# Nanobody design against a Peronosporaceae replication factor C C-terminal domain-containing protein

Target sequence (possibly one domain of the protein): MTDGGFQAILRLGQGDMRRILNILQATSMAHDVVDEANVYLCTGNPLPKDVEAITHWLFNESFPVAVRKCAEMQKLKGYATSDILQDVYRYTTELELPPRCRMYLYDELAKLEHRLANGTTEELQLASLVAVFAIAREQMADAVAVSSAA

Starting nanobody (numbered sequentially, not by an antibody scheme): QVQLVESGGGSVQAGGSLRLSCAASGKTSSIKTMGWFRQAPGKEREGVAALIVRSGSAYYADSVKGRFTVSLDNAKNTVYLQMNSLKPEDTALYYCAAARGLLYRLNLPETWNYWGQGTQVTVSA

Structure prediction before any mutation:
Amino acid sequence: MTDGGFQAILRLGQGDMRRILNILQATSMAHDVVDEANVYLCTGNPLPKDVEAITHWLFNESFPVAVRKCAEMQKLKGYATSDILQDVYRYTTELELPPRCRMYLYDELAKLEHRLANGTTEELQLASLVAVFAIAREQMADAVAVSSAA
Amino acid sequence: QVQLVESGGGSVQAGGSLRLSCAASGKTSSIKTMGWFRQAPGKEREGVAALIVRSGSAYYADSVKGRFTVSLDNAKNTVYLQMNSLKPEDTALYYCAAARGLLYRLNLPETWNYWGQGTQVTVSA
Repeated sequence: MTDGGFQAILRLGQGDMRRILNILQATSMAHDVVDEANVYLCTGNPLPKDVEAITHWLFNESFPVAVRKCAEMQKLKGYATSDILQDVYRYTTELELPPRCRMYLYDELAKLEHRLANGTTEELQLASLVAVFAIAREQMADAVAVSSAA
Repeated sequence: QVQLVESGGGSVQAGGSLRLSCAASGKTSSIKTMGWFRQAPGKEREGVAALIVRSGSAYYADSVKGRFTVSLDNAKNTVYLQMNSLKPEDTALYYCAAARGLLYRLNLPETWNYWGQGTQVTVSA
């Protein structure tokens, strides 16, 4: 088992030893080596580097470009919008955001998660995710301009 | 806290190359993203490149894409900016920056948490 594989299992296991051992067992039975790629392949979770790319696009690309790149990634890799949403949401909770921006993101992402649980169109909800972040990054710019904090 | 120290600036003729270095020290485990910004006289600071520490993935401003390469040496906590095919419009004070998260904006310096003092790059025609 590689160090990357070990870290991936710990991340996906979320502190649940039963889940950690189940992931380890399933991965080792399906592949010769337990590395990061094989752990994510076995569990169907988006690769961290792919989530990082999506997050960059959400904050740094224009709306049409971000929608296109996220959709191409989703189609190529087969990621569900709900999995993308969950991983991106995790990143937003790990950061100190301006309070207004955090409240906006939390509320809109929760609404998106609800719509996905009720079986709405994946493509539409992916575009909605990009739109939520397009608005949030404008609010982020406004909050920074009011505050001189770096 | 995190301290960033740039080096490698200097003067070069158009078409030449320079390699900038940025050494990070302090609580560097909190850093998720490293980046480079530049500021020409009379202009606003603009983002040049960003690198995600965990994956090594790099992103570039359109004006430098294909000419500049950012890389990281994790063992030395040092990020590099390799600048090739330099143009006079690349003349600027180059800053290293670091962010605690992935929610940075390359074109919004205020989303970056730590900054170096800058190193001058001058490209003569």

Every structure and outcome here comes from computational prediction, with no laboratory measurement behind it.

## Candidate 1: R54S and Y104L

Q: The starting binder has no reliable pose, so its contacts are unknown. How does it fare with R54S in CDR2 and Y104L in CDR3?

A: It ranks lower, and the pose stays uncertain. A positive charge and an aromatic ring disappear together, so neither loss can be singled out.

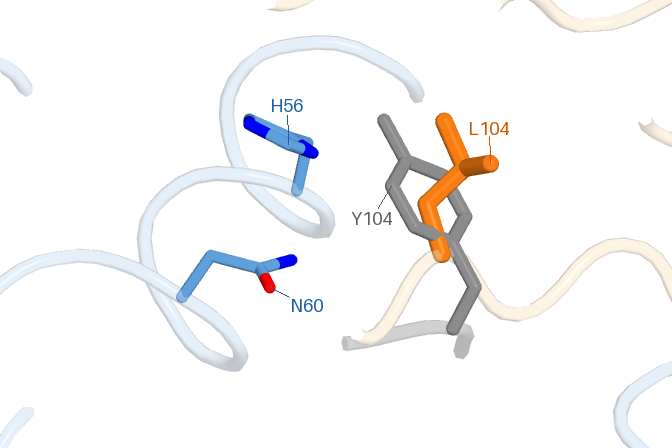
Y104L is shown with target H56 and N60, with the old side chain gray, the new one orange and target residues blue. In every panel, a dashed line is a polar contact in that particular model; the text follows the consensus of the predictions, so the two can differ.

## Candidate 2: L103K and E110L

Q: What follows from L103K and E110L, two CDR3 replacements at positions without established contacts?

A: The pair ranks lower than the start. One adds a positive charge and the other removes a negative one, but no dependable pose shows which matters.

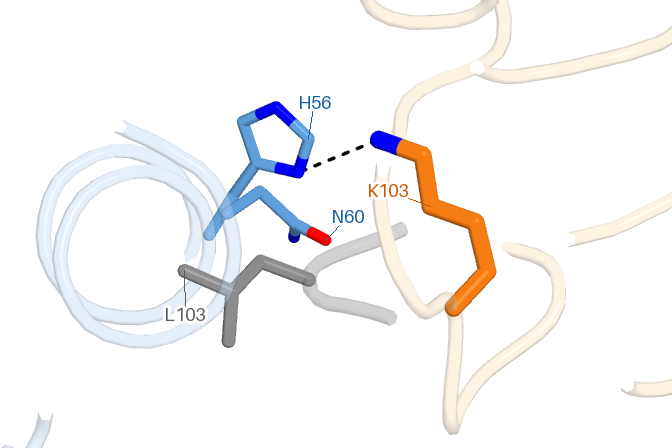
L103K appears with target H56 and N60, the old binder laid onto the new pose.

## Candidate 3: R100K

Q: Binder R100, in CDR3, has no known partner. What does R100K do?

A: Although it preserves the charge, the replacement ranks lower. The binding mode remains unresolved, leaving the result unexplained.

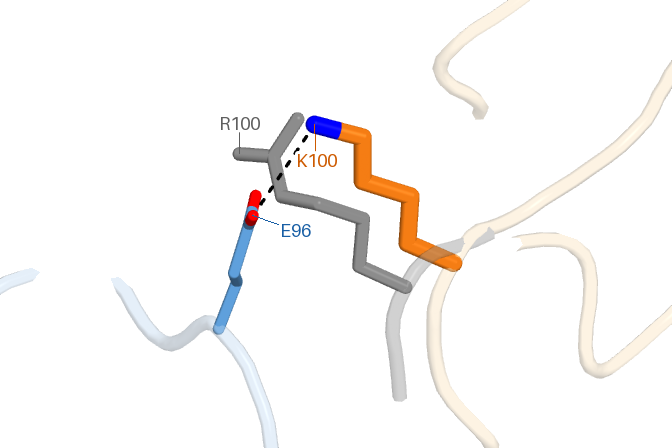
R100K is shown with target E96.

## Candidate 4: Y104N and E110R

Q: Neither binder Y104 nor E110 is reliably placed. How do Y104N and E110R compare with the start?

A: Together they rank lower. With the pose still in doubt, the lost ring and the reversed charge are both possible causes.

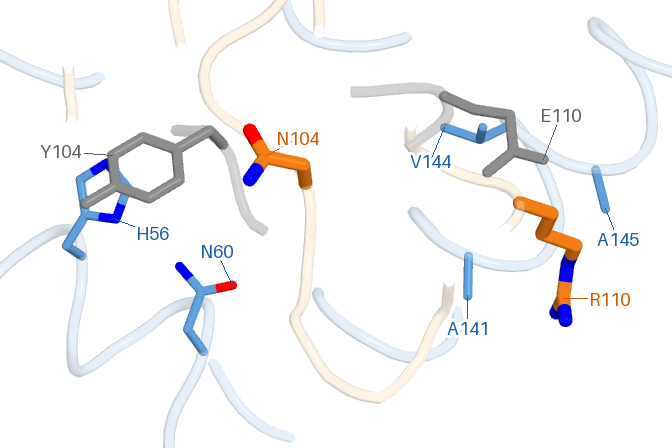
Y104N and E110R are shown with target H56, N60, A141, V144 and A145.

## Candidate 5: Y104H

Q: What happens when Y104H alone puts a smaller, more polar ring at this unplaced CDR3 position?

A: The candidate ranks lower, again without a trustworthy pose. Tyrosine's size or hydrophobic surface may be useful here.

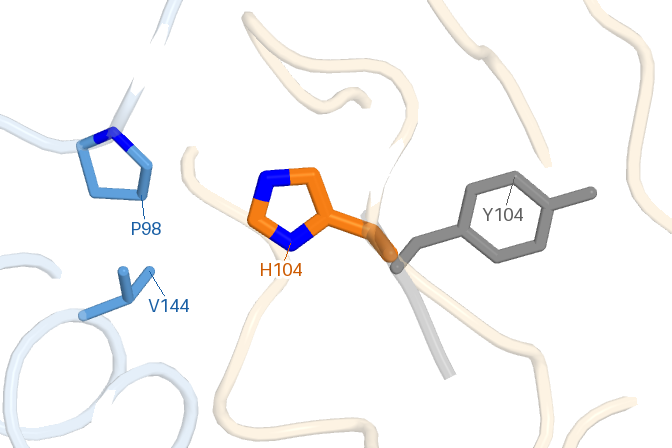
Y104H appears with target P98 and V144, the old binder laid onto the new pose.

## Candidate 6: Y59D

Q: Binder Y59, in CDR2, has no established contacts. How does Y59D fare?

A: Trading the ring for a short acidic side chain ranks lower. The prediction is too uncertain to say why.

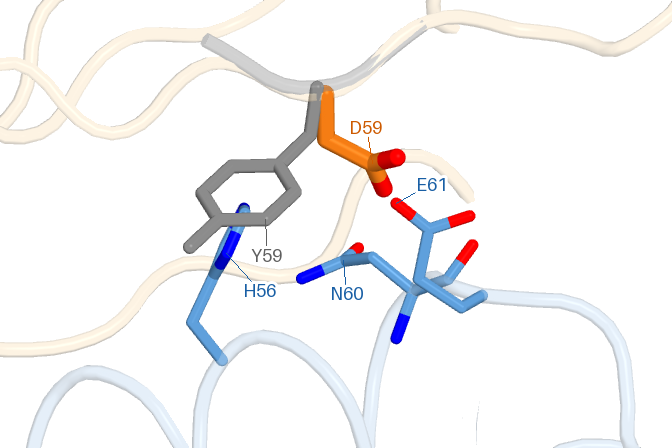
Y59D appears with target H56, N60 and E61, the old binder laid onto the new pose.

## Candidate 7: L106W

Q: The partners of binder L106, in CDR3, are also unknown. What is the effect of L106W?

A: It ranks higher and becomes the best design so far. W106 lightly touches target H56 and N60. Its broad ring may help settle the loop against this helix, though such faint contacts explain little.

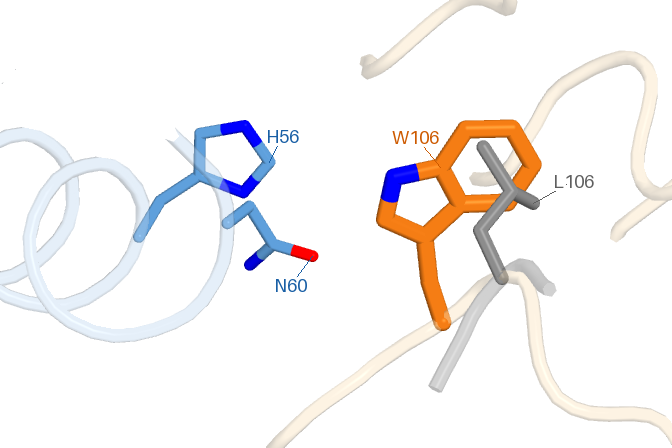
L106W appears with target H56 and N60, the old binder laid onto the new pose.

## Candidate 8: R105Q and T111L

Q: In the W106 design, binder R105 grazes target F59 and N60, while T111 has no consistent target contact. What do R105Q and T111L, both in CDR3, do?

A: The pair ranks higher, and both are carried forward with W106. Q105 brushes only N60, and L111 still has no regular partner. The contacts do not account for the gain, and neither replacement can take the credit alone.

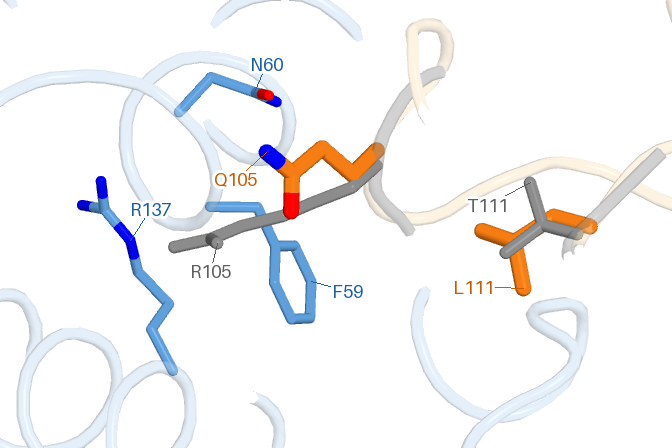
R105Q and T111L are shown with target F59, N60 and R137.

## Candidate 9: S55P

Q: Binder S55, in CDR2, rests against target K49 and hydrogen-bonds to E52. How does S55P compare with the best design so far?

A: It ranks far lower, and the pose becomes unreliable. Proline lacks both a hydroxyl and a backbone NH, and it restricts the backbone, so it may disrupt the loop's fit against the helix.

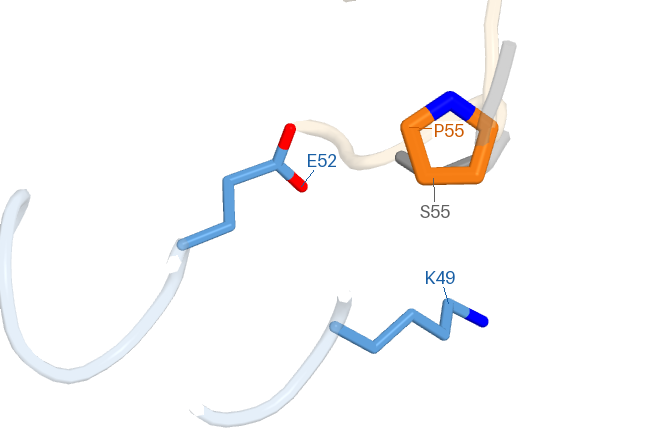
S55P is shown with target K49 and E52.

## Candidate 10: L103F

Q: Binder L103, in CDR3, makes only glancing contact with target L95. What comes of L103F?

A: The larger residue ranks lower. F103 still just skims L95, although binder Y104 gains packing against target E96. The ring apparently finds no extra surface to cover, but the contacts do not explain the drop.

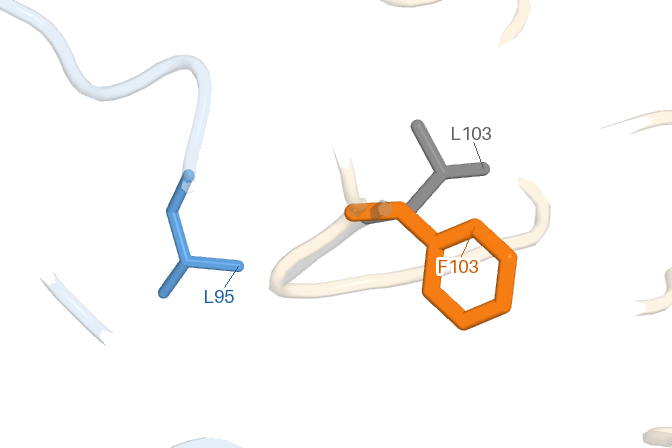
L103F is shown with target L95.

## Candidate 11: G101R

Q: Binder G101, in CDR3, has no lasting contact with the target. What does G101R change?

A: The ranking is about the same, so G101 stays. R101 packs against target E96 and forms a salt bridge with it, but also lies near the target's R102. Repulsion between the arginines may cancel the attraction.

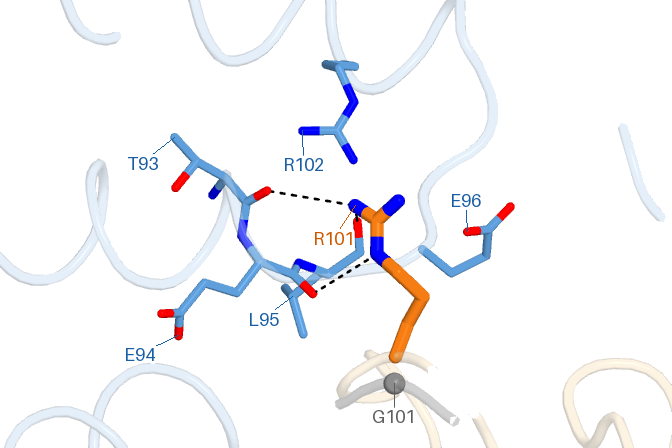
G101R is shown with target T93, E94, L95, E96 and R102.

## Candidate 12: Y59T

Q: Binder Y59 now lies against target H56. How does Y59T fare?

A: It ranks far higher and joins W106, Q105 and L111 in the best design so far. T59 hydrogen-bonds to target H56 and E61 and packs against E61.

The pose also shifts. Binder K32 gains a salt bridge with target E52, binder I52 moves from target E52 to H56, and binder R54 gains packing on K49. The salt bridge from R54 to target E94 and the hydrogen bond from S55 to target E52 are lost.

A short, neutral hydroxyl side chain probably lets CDR2 seat differently. Aspartate is also short, but its charge would suit E61 poorly, which may explain Y59D on the starting design.

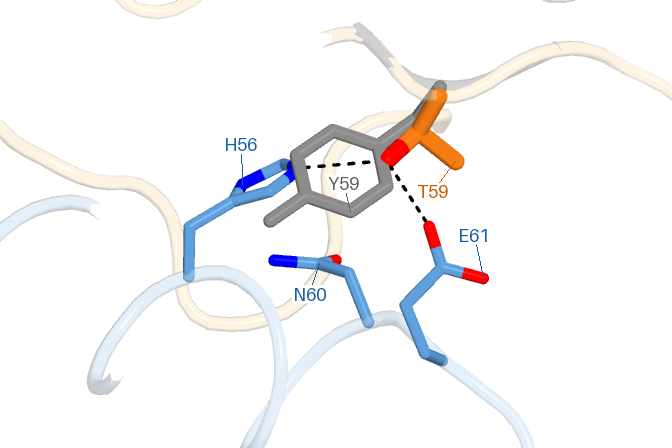
Y59T appears with target H56, N60 and E61, the old binder laid onto the new pose.

## Candidate 13: S55F

Q: In the shifted pose, binder S55 just brushes target K49 and A53. What does S55F do?

A: This candidate ranks lower. F55 packs against target A53, W57 and M73, but binder R54 loses its packing on K49. The ring may win its own contacts at the cost of displacing the loop. Together with S55P, this suggests the position suits a small, unconstrained residue.

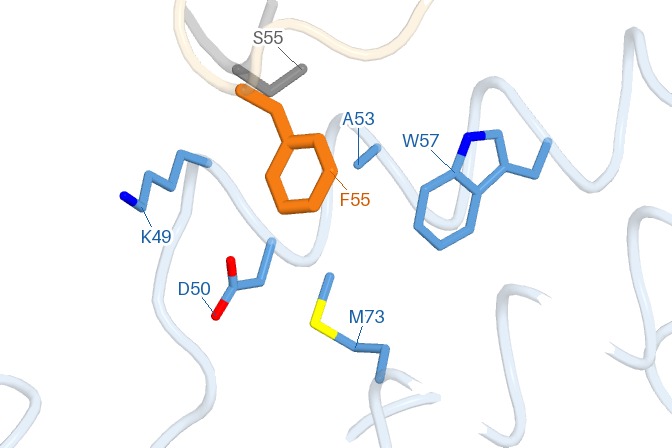
S55F is shown with target K49, D50, A53, W57 and M73.

## Candidate 14: R54F and Q105N

Q: Binder R54 packs against target K49 and forms a salt bridge with E52, while Q105 grazes N60. How do R54F and Q105N fare?

A: The combination ranks lower. F54 lies against target P48, K49 and E52 but cannot form the salt bridge, and N105 still grazes N60. The lost charge is a plausible cause, though the two replacements are not separated.

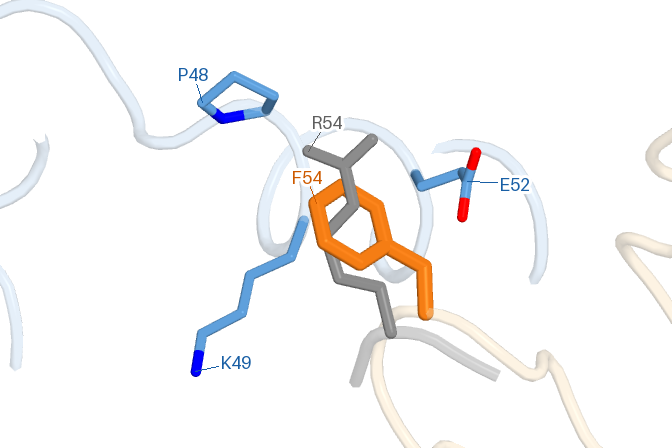
R54F is shown with target P48, K49 and E52.

## Candidate 15: Y104N

Q: Binder Y104 sits against target F59, E96, L97, P98 and M140. What is the effect of Y104N on its own?

A: It ranks far lower, and no dependable pose remains. A small polar amide probably cannot cover this largely hydrophobic patch. That reading also fits the earlier candidates carrying leucine, asparagine or histidine here, all smaller than tyrosine.

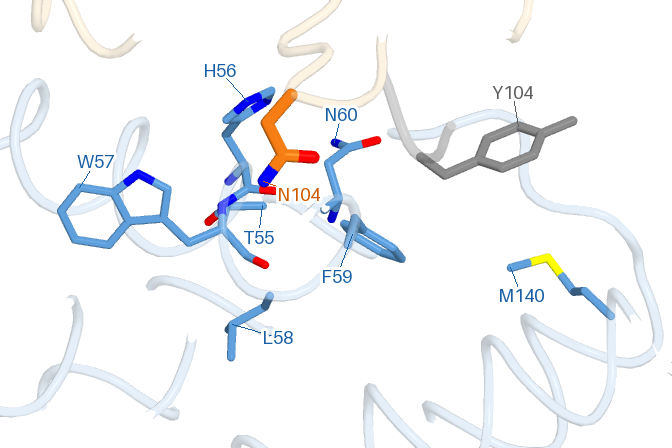
Y104N, laid onto the earlier design's pose, appears with target T55, H56, W57, L58, F59, N60 and M140.

## Candidate 16: R54K

Q: Binder R54 lies along target K49 and pairs with the charge of E52. How does R54K compare?

A: The two rank about level, so R54 stays. K54 touches K49 and E52 only lightly, which suggests the salt bridge itself is dispensable. A positive charge near E52 may be enough, consistent with the lower ranks of the pairs containing R54S and R54F.

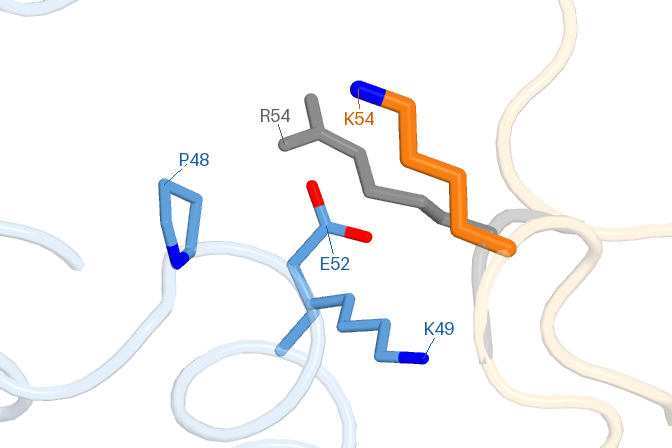
R54K is shown with target P48, K49 and E52.

## The resulting design

Candidate 12 is the best overall, carrying Y59T, R105Q, L106W and T111L. It ranks far higher than the start, and its predicted interface is moderately confident.

Final sequence: QVQLVESGGGSVQAGGSLRLSCAASGKTSSIKTMGWFRQAPGKEREGVAALIVRSGSATYADSVKGRFTVSLDNAKNTVYLQMNSLKPEDTALYYCAAARGLLYQWNLPELWNYWGQGTQVTVSA

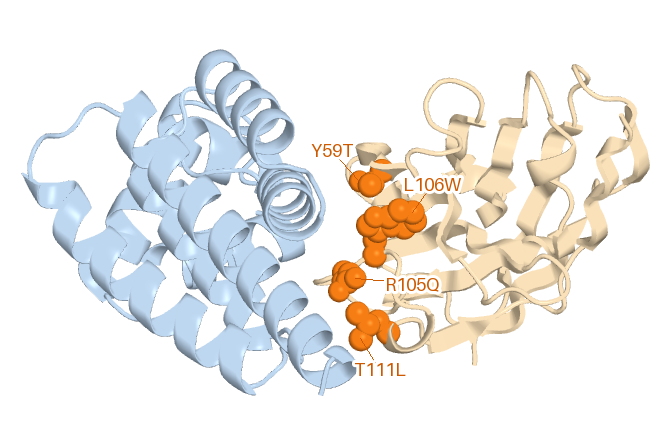
The whole final complex shows the target in pale blue, the binder in pale orange and side chains that differ from the start as orange spheres.

## What this target wants from a binder

The predictions favor a binder that covers the target helix running from P48 to N60 and reaches the loops at E61 and L95 to P98. In CDR3, they favor a large aromatic residue, tyrosine among those tried, at binder position 104 against target F59, L97, P98 and M140. Binder L102 adds packing against target E52, T55 and Y91. The backbones of binder L103 and W106 hydrogen-bond to target N60, and W106 also packs against it.

In CDR2, the predictions favor a short, neutral hydrogen-bonding side chain at binder position 59, facing target H56 and E61. Binder I52 and S57 rest against target H56 and W57, respectively. Positive charge appears to suit target E52, supplied by K32 in CDR1 and by arginine or lysine at binder position 54.

The predictions disfavor smaller residues at binder position 104, proline or phenylalanine at 55, aspartate at 59 and phenylalanine at 103. Extra contacts alone do not raise the rank, as the packing of binder F55 and the salt bridge of binder R101 show.